At the centre of this site sat an arginine, on a loop between helices, with acidic residues on one side and a hydrophobic patch on the other. It belonged to our target, a death domain-containing protein from Paraburkholderia, and the binder facing it was an antibody Fv. Every structure and outcome here came from a model's prediction, and none from an experiment.

The target sequence: MVPYLSERENSIEHVNATCLRLFDRWCETRSVVPLTYLLRAWPMMNGDPETLRRLATALREIRRQHLHDSNDTAFQEICELSDCVEDLLALSSLPTWLTSGW

The starting antibody, numbered sequentially along each chain: VH: EVQLVESGGGLVQPGRSLRLSCTASGFTFSDYMISWVRQAPGKGLEWVAEIGKTSLGGHTEYAESVKGRFTISRDDSKSIVYLQMNSLRTEDTALYYCTRERYTFSEYLDGVFFYMDVWGKGTTVTVSS VL: DIQMTQSPSSVSASVGDRVTITCRASQSVGLNLNWYQQKPGKAPKLLIYAASTLQSGVPSRFSGSGSGTDFTLTISSLQPEDFASYFCQQIQGRRITFGGGTKVEME

A model of the two together, with the target as the first chain:
Amino acid sequence: MVPYLSERENSIEHVNATCLRLFDRWCETRSVVPLTYLLRAWPMMNGDPETLRRLATALREIRRQHLHDSNDTAFQEICELSDCVEDLLALSSLPTWLTSGW
Amino acid sequence: EVQLVESGGGLVQPGRSLRLSCTASGFTFSDYMISWVRQAPGKGLEWVAEIGKTSLGGHTEYAESVKGRFTISRDDSKSIVYLQMNSLRTEDTALYYCTRERYTFSEYLDGVFFYMDVWGKGTTVTVSS
Amino acid sequence: DIQMTQSPSSVSASVGDRVTITCRASQSVGLNLNWYQQKPGKAPKLLIYAASTLQSGVPSRFSGSGSGTDFTLTISSLQPEDFASYFCQQIQGRRITFGGGTKVEME
């Protein structure tokens, strides 16, 4: 078993679960601005780098906007989600030989 | 068969308290936000309070006219929403409805849209000396 | 809070008439404007959400239009079961508000 593949699948599941929680929360508060940004990039049809980059861009815009519509719990989730997506993108750019020694 | 049934209404004097109940059936109660909406005799509709899903922290919001006096709460194990009404005033006299909030994503309209699709038949609160 | 001004407060009409009800918001609500019908002694019933989308089971003689601050509900050919009160509702704000209502009654 290759830990990278299993860990990557778990991270993508975490990303989708966190997006779903944010979506549900924003629906309850009728937060149409962050919903608009999220729905441009989510749900993710796959875990390809282009799909992940679209989500990273959406999350960055939501973070920028969030400073003025504060919900402290949502802000932490957005930051954690951004970090997870950026980590997934960084791993996608690494050569296979660099990650296979684990 | 989706149903909301309110109870607990009655005649009370100003300054007193009353607790309303809304019992849900025919749907997964814990998956929905619930609101209270009231209607004074011969008047229009006034939204009173809402409560979100417990799984998301149970968000509450109140109309300015009742904030500080009314408390909405839910017991998912019993599928009941409560409205605790304290310091009642004559202007709180109304028929109180329980209603289910929903949302829908529309690709055509490119957005998420919200509405109240299921209503109870209401319970009457009369606040009078 | 977003104030909803609904007009007229009442209208007398006959079966077959075209009835138009308007609703104005004190600030933009985008398309987050719903219409409800309430018959005497009954709970409100959702007719239209998202300004113009008919709820399942609502007859096609009902239509909604508008966006932002100005909205219209139209009944193209009034039927006997349409004599009722109608309420608009904005649901964009943190706090939900309804219009004052329009009573449609038999002439």
């Amino acid at each position: 078993m290759v830990p990278y593949l299993s860990e990557r699948e778990n991270s993508i599941e975490h990303v989708n679960a966190t997006c779903l929680r944010l979506f549900d929360r924003w629906c309850e508060t009728r937060s149409v601005v962050p919903l608009t940004y999220l729905l441009r990039a989510w749900p993710m049809m796959n875990g390809d780098p282009e799909t992940l980059r679209r989500l990273a861009t959406a999350l960055r815009e939501i973070r920028r906007q969030h400073l003025h519509d504060s919900n402290d719990t949502a802000f932490q989730e957005i930051c954690e989600l951004s970090d997870c997506v950026e980590d997934l993108l960084a791993l996608s750019s690494l050569p296979t030989w660099l990650t296979s020694g684990w | 068969e989706v149903q909301l049934v309110e109870s607990g209404g009655g005649l009370v004097q100003p300054g007193r308290s009353l607790r309303l109940s809304c019992t849900a059936s025919g749907f997964t109660f814990s998956d929905y936000m619930i609101s209270w909406v009231r209607q004074a005799p011969g008047k229009g509709l006034e939204w009173v309070a809402e409560i979100g899903k417990t799984s998301l922290g149970g968000h509450t919001e109140y109309a300015e006219s009742v904030k500080g006096r009314f408390t909405i709460s839910r017991d998912d194990s019993k599928s009941i929403v409560y409205l605790q009404m304290n310091s009642l005033r004559t202007e709180d006299t109304a028929l109180y409805y329980c209603t289910r909030e929903r949302y829908t994503f529309s690709e055509y309209l490119d957005g998420v849209f919200f509405y109240m699709d299921v209503w109870g038949k209401g319970t009457t609160v009369t606040v009078s000396s | 809070d977003i104030q909803m001004t609904q007009s007229p407060s009442s209208v007398s009409a006959s079966v077959g008439d075209r009835v138009t009800i308007t609703c104005r918001a004190s600030q933009s609500v985008g398309l987050n404007l719903n219409w409800y019908q309430q018959k005497p002694g009954k709970a409100p019933k959702l007719l239209i959400y998202a300004a113009s989308t008919l709820q399942s089971g609502v007859p096609s003689r009902f239509s909604g239009s508008g966006s932002g601050t100005d909205f219209t509900l139209t009944i193209s050919s009034l039927q006997p079961e349409d004599f009722a009160s109608y309420f608009c509702q904005q649901i964009q704000g943190r706090r939900i508000t309804f219009g004052g209502g329009t009573k449609v009654e038999m002439e």

That arginine was target R30. At the start, heavy-chain E50 and E101 formed salt bridges with it, while light-chain G93 and R94 offered backbone hydrogen bonds. CDR-H1 and CDR-H2 met target E28, and CDR-H3 covered target F23, C27 and L39. Each round was compared with the best design so far, which we'll call the reference.

## Round 1

With heavy-chain K53H, the binder's predicted hold on the target tightened, and the variant became the reference. In CDR-H2, the histidine still rested against target E28 but lacked the lysine's backbone hydrogen bond. Heavy-chain M33 and H59 picked up target T29, while contacts with target D24 fell away. The benefit may have come from this wider resettling.

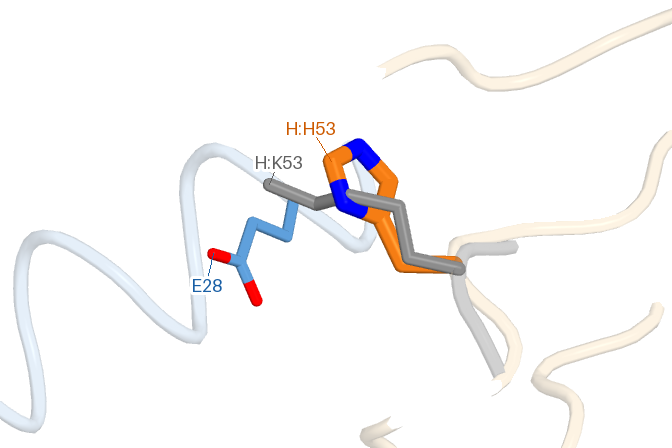
Heavy-chain K53H beside target E28, with the old binder laid onto the new pose, the old side chain gray, the new one orange and the target blue. Each close-up shows one of several predicted models, with close polar atoms joined by dashes; some don't hold up in repeat predictions, and the text doesn't count them.

## Round 2

Light-chain Q92I rendered the binder less potent in predicted binding, so the reference stood. In CDR-L3, the glutamine had only grazed target V32, and isoleucine packed against it. That looked like a sensible hydrophobic pairing, but heavy-chain M33 and H59 let go of target T29 as other contacts returned. Closer local packing did not guarantee a better interface.

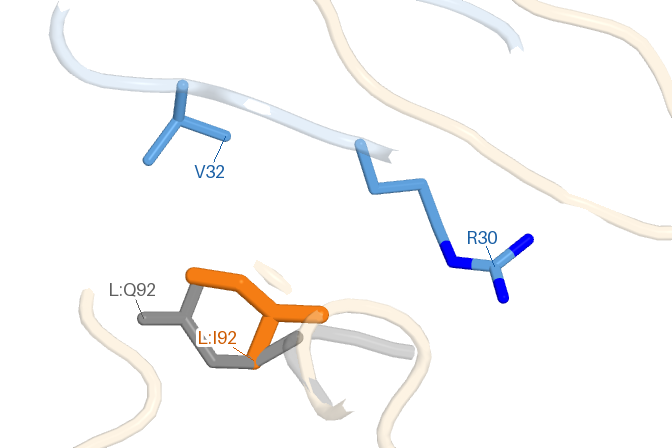
Light-chain Q92I near target R30 and V32, with the old binder laid onto the new pose.

## Round 3

Applied to this binder, heavy-chain M33K was predicted to benefit binding, and it was carried forward. The CDR-H1 methionine had lain against target E28, T29 and R30. Lysine stayed against E28 and hydrogen-bonded to its backbone, while heavy-chain H53 gained hydrogen bonds to the same glutamate. This polar network plausibly outweighed the cost of a positive charge near target R30.

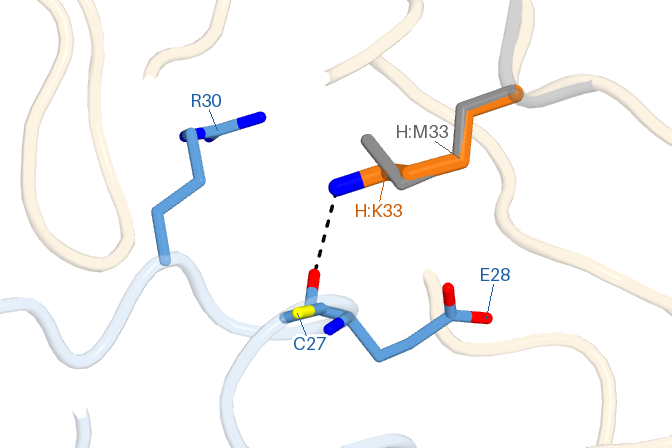
Heavy-chain M33K with target C27, E28 and R30, the old binder laid onto the new pose.

## Round 4

The light-chain R94A variant's predicted affinity stayed about level with the reference, and it was set aside. Alanine gave up a hydrogen bond to target S70 but kept the backbone bond to target R30, suggesting that the long CDR-L3 side chain added little.

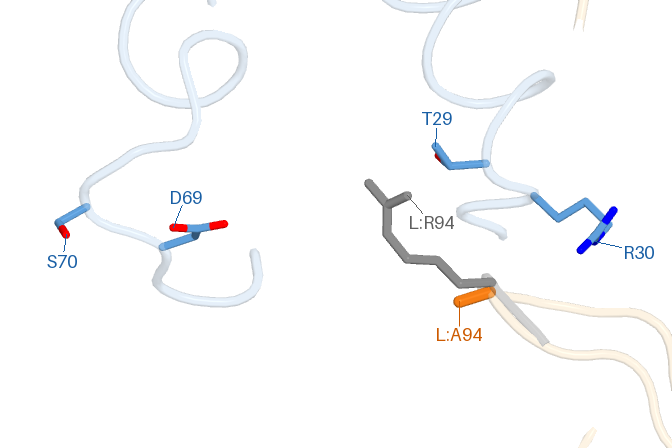
Light-chain R94A with target T29, R30, D69 and S70.

## Round 5

For heavy-chain L109G/G111R with light-chain N32Y, the computed verdict was affinity-enhancing, and all three entered the reference. In CDR-L1, tyrosine settled against target V32, which asparagine had only brushed. In CDR-H3, the new glycine came within glancing reach of target L39, and the arginine skimmed target T36 and L39. Heavy-chain F105 also gained target F23. An aromatic ring covering a valine was an appealing explanation, but no substitution was tested alone.

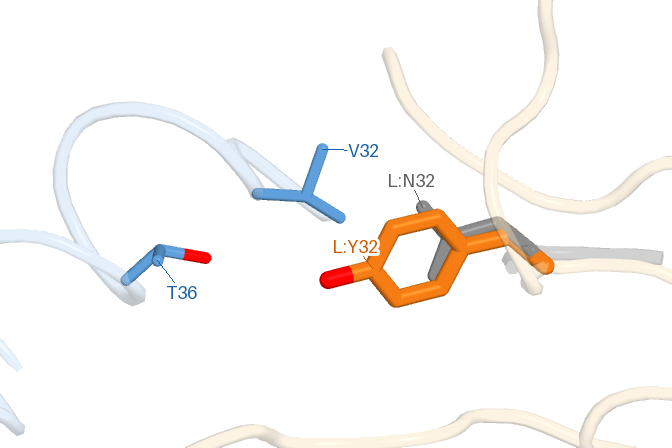
Light-chain N32Y beside target V32 and T36.

## Round 6

Heavy-chain V112F with light-chain Y32M/Q92E brought a large loss in predicted affinity and was dropped. Both light-chain positions still met target V32, and the new CDR-H3 phenylalanine reached target C27 as well as F23. However, heavy-chain Y103 lost those very residues, and heavy-chain F105 lost target L39. The bulkier ring may have crowded its neighbours, though the light-chain changes could have shared the blame.

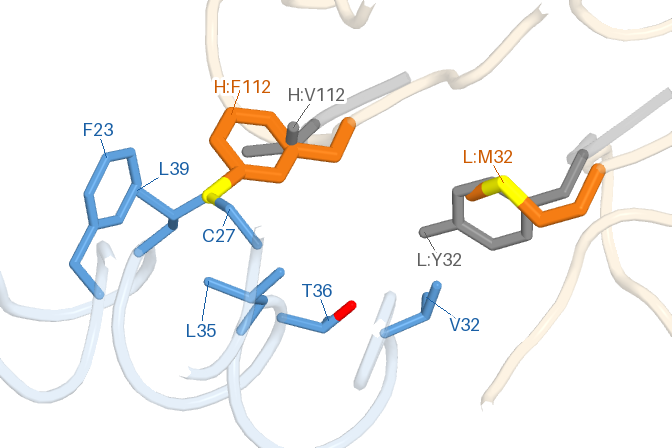
Heavy-chain V112F and light-chain Y32M with target F23, C27, V32, L35, T36 and L39.

## Round 7

With heavy-chain H53K/F105I and light-chain Q92P, the modelled hold was essentially unchanged, and the reference remained. Lysine lacked the histidine's side-chain hydrogen bond to target E28, isoleucine kept target F23 but not L39, and proline still met target V32. New contacts, from heavy-chain V112 to target L35 and from the light-chain I91 backbone to target R30, may have compensated.

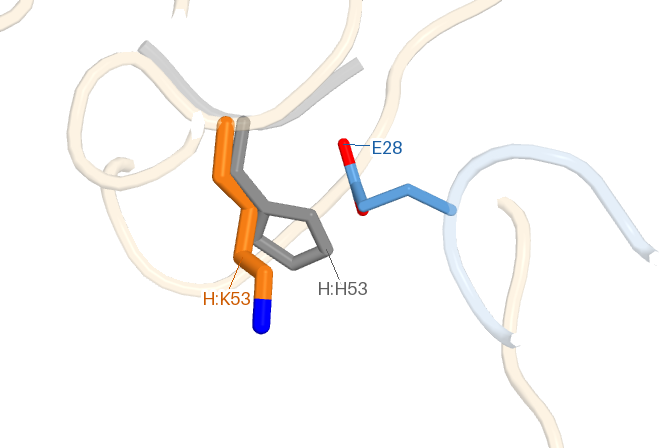
Heavy-chain H53K beside target E28.

## Round 8

Heavy-chain H53K alone left the binder neither more nor less potent in predicted binding, so histidine stayed. Lysine retained the packing and backbone hydrogen bond at target E28, losing only the side-chain bond. Recall that histidine had won in round 1. Its advantage apparently depended on the surroundings, which by now included heavy-chain K33 at the same glutamate.

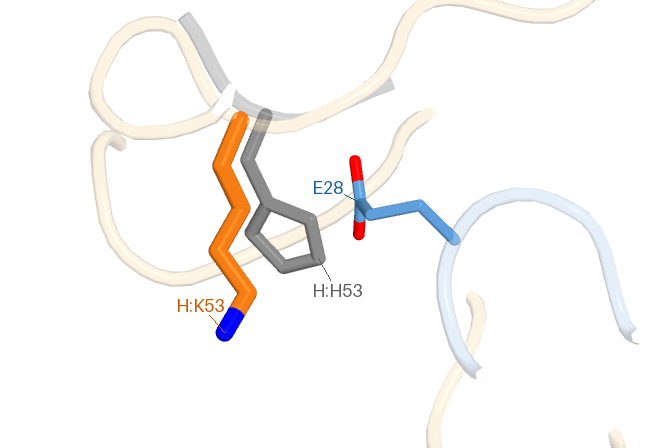
The single substitution heavy-chain H53K at target E28.

## Round 9

Heavy-chain V112T/F114L with light-chain G93S was predicted to be severely detrimental to binding, and was discarded. In the reference, the valine met target F23, the phenylalanine lay against target C27 and R30, and the glycine hydrogen-bonded to R30. The variant could not be placed reliably on the target, so there were no new contacts to interpret. Reduced hydrophobic cover from CDR-H3 was one possible cause.

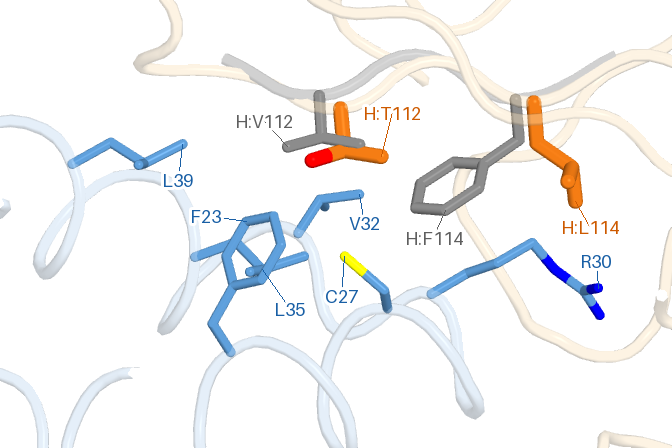
Heavy-chain V112T/F114L laid onto the earlier design's pose, with target F23, C27, R30, V32, L35 and L39.

## Round 10

The heavy-chain F114I variant's predicted affinity sank far below the reference, so phenylalanine stayed. Isoleucine still touched target R30 but no longer reached C27. The disturbance spread, as heavy-chain E101 lost its salt bridge to target R30 and heavy-chain Y103 left target F23. The flat ring probably braced this part of the interface in a way that a smaller, branched side chain could not.

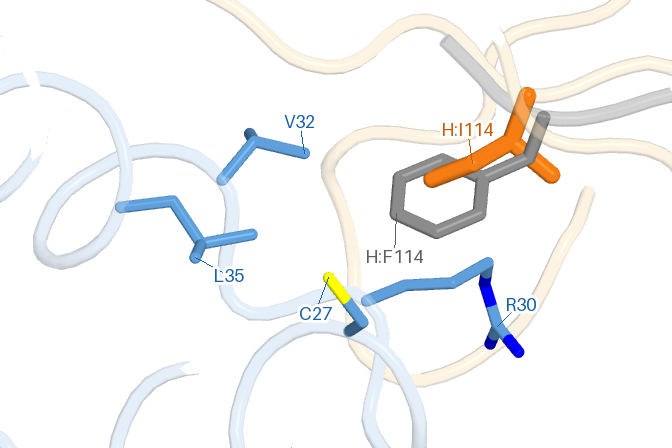
Heavy-chain F114I with target C27, R30, V32 and L35.

## Round 11

For heavy-chain G52H/F114T with light-chain R95E, the computed verdict was strongly affinity-reducing, and none was kept. The CDR-H2 glycine had only grazed target E28, and the CDR-L3 arginine target R30. No trustworthy arrangement emerged for the variant. Given round 10, removing the ring from target C27 and R30 was a likely contributor, although the other substitutions could also have hurt.

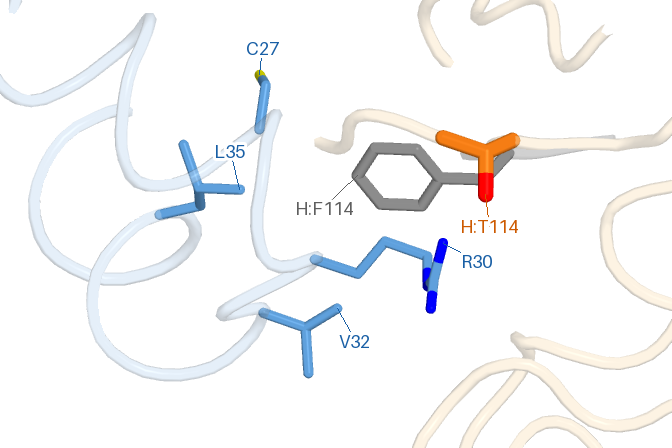
Heavy-chain F114T laid onto the earlier design's pose, with target C27, R30, V32 and L35.

## Round 12

Heavy-chain T104I with light-chain Q92P/I96V produced no appreciable change in predicted affinity, and the reference stood. The CDR-H3 position made no lasting target contact before or after. In CDR-L3, proline preserved the packing on target V32, while the shorter valine drew back from target R30. That contact seemed dispensable, at least in this combination.

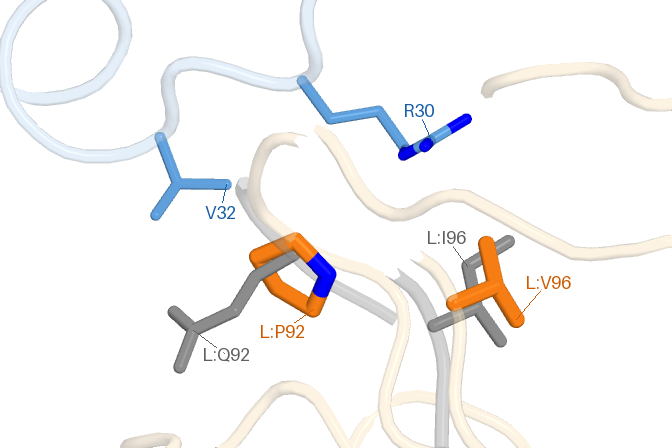
Light-chain Q92P/I96V with target R30 and V32.

## Round 13

With heavy-chain F105I alone, the expected hold on the target stayed much the same, and the substitution was not adopted. Phenylalanine had spanned target F23 and L39. Isoleucine kept only F23, while heavy-chain V112 picked up target L35. The exchange that had been so costly at heavy-chain F114 was tolerated here, perhaps because ordinary hydrophobic contact sufficed.

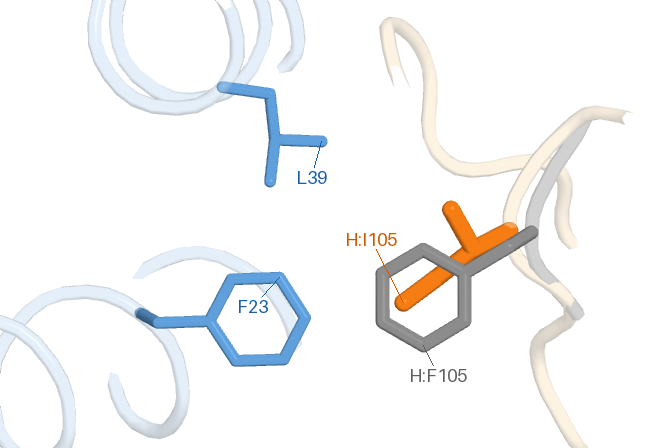
Heavy-chain F105I beside target F23 and L39.

## Round 14

Light-chain R94A, tried on the newer reference, rendered the binder no more and no less potent in predicted binding, and was not retained. This time the backbone hydrogen bond to target R30 disappeared, leaving alanine just brushing target T29 and R30. Even that bond appeared to be optional.

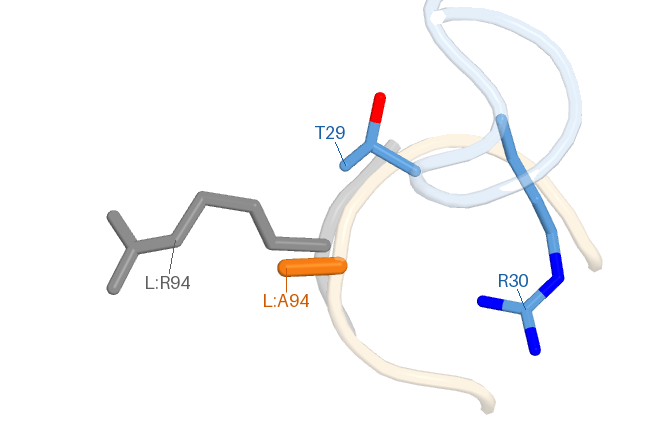
Light-chain R94A near target T29 and R30.

## Round 15

Light-chain G93Y was predicted to be neutral for binding, so glycine stayed. Its backbone hydrogen bonds to target R30 gave way to a tyrosine that only skimmed target T29 and R30. You might have expected a penalty, and the contacts did not explain its absence.

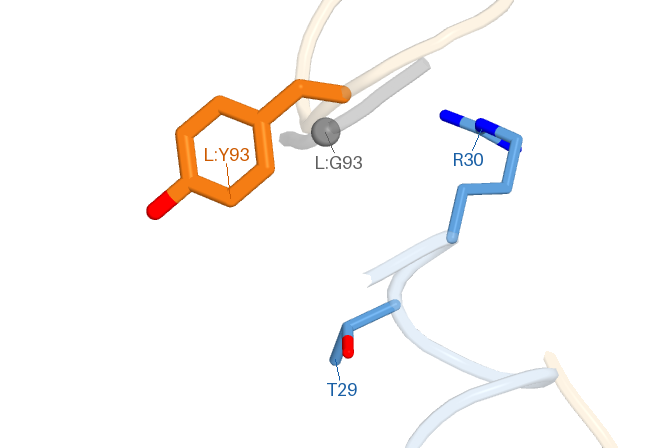
Light-chain G93Y near target T29 and R30.

## Round 16

The heavy-chain F105L variant's computed affinity remained roughly level with the reference, which was kept. Like isoleucine, leucine held target F23 and released L39, while heavy-chain V112 gained target L35. Again, an aliphatic side chain seemed able to stand in for this ring.

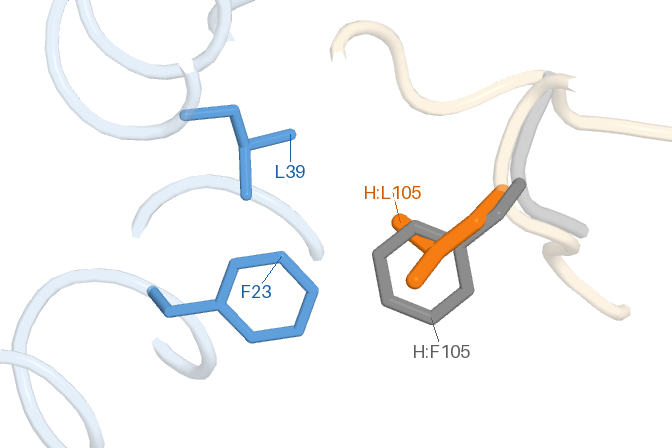
Heavy-chain F105L beside target F23 and L39.

## What the predictions favored

The best design overall was the reference from round 5, carrying heavy-chain M33K/K53H/L109G/G111R and light-chain N32Y. It was predicted to bind far better than the start, with a confidently modelled interface.

Its sequence: VH: EVQLVESGGGLVQPGRSLRLSCTASGFTFSDYKISWVRQAPGKGLEWVAEIGHTSLGGHTEYAESVKGRFTISRDDSKSIVYLQMNSLRTEDTALYYCTRERYTFSEYGDRVFFYMDVWGKGTTVTVSS VL: DIQMTQSPSSVSASVGDRVTITCRASQSVGLYLNWYQQKPGKAPKLLIYAASTLQSGVPSRFSGSGSGTDFTLTISSLQPEDFASYFCQQIQGRRITFGGGTKVEME

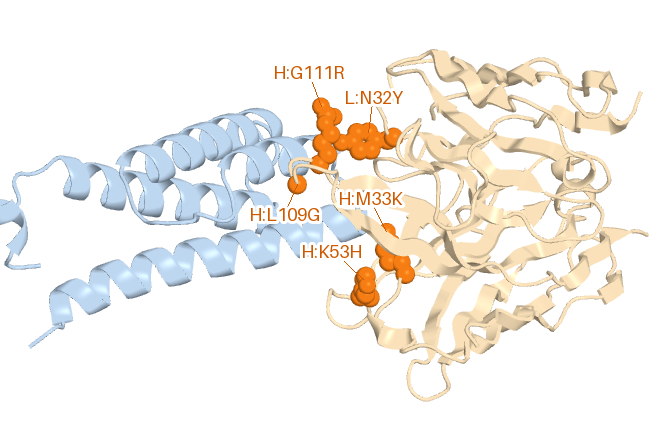
The whole final complex, with the target pale blue, the binder pale orange and the side chains that differ from the start as orange spheres.

So what did this target want? Above all, the predictions favored an aromatic ring at heavy-chain 114, lying against target C27 and R30. Acidic heavy-chain E50 and E101 paired with that arginine, although neither was varied. At target E28, the predictions favored hydrogen-bond donors, with lysine at heavy-chain 33 and, in the final setting, either histidine or lysine at heavy-chain 53.

Over the hydrophobic patch, the favored design used heavy-chain Y103, a compact valine at heavy-chain 112 and a nonpolar residue at heavy-chain 105, where phenylalanine, isoleucine and leucine served about equally. Light-chain Y32 covered target V32, though its benefit was seen only alongside heavy-chain L109G/G111R. CDR-L3 tolerated several changes, but isoleucine at light-chain 92 was disfavored.

The predictions counselled caution over changing heavy-chain V112, which was replaced only in combinations that fared badly. The clearest thing to avoid was giving up heavy-chain F114, since every variant without that ring was predicted to bind far worse.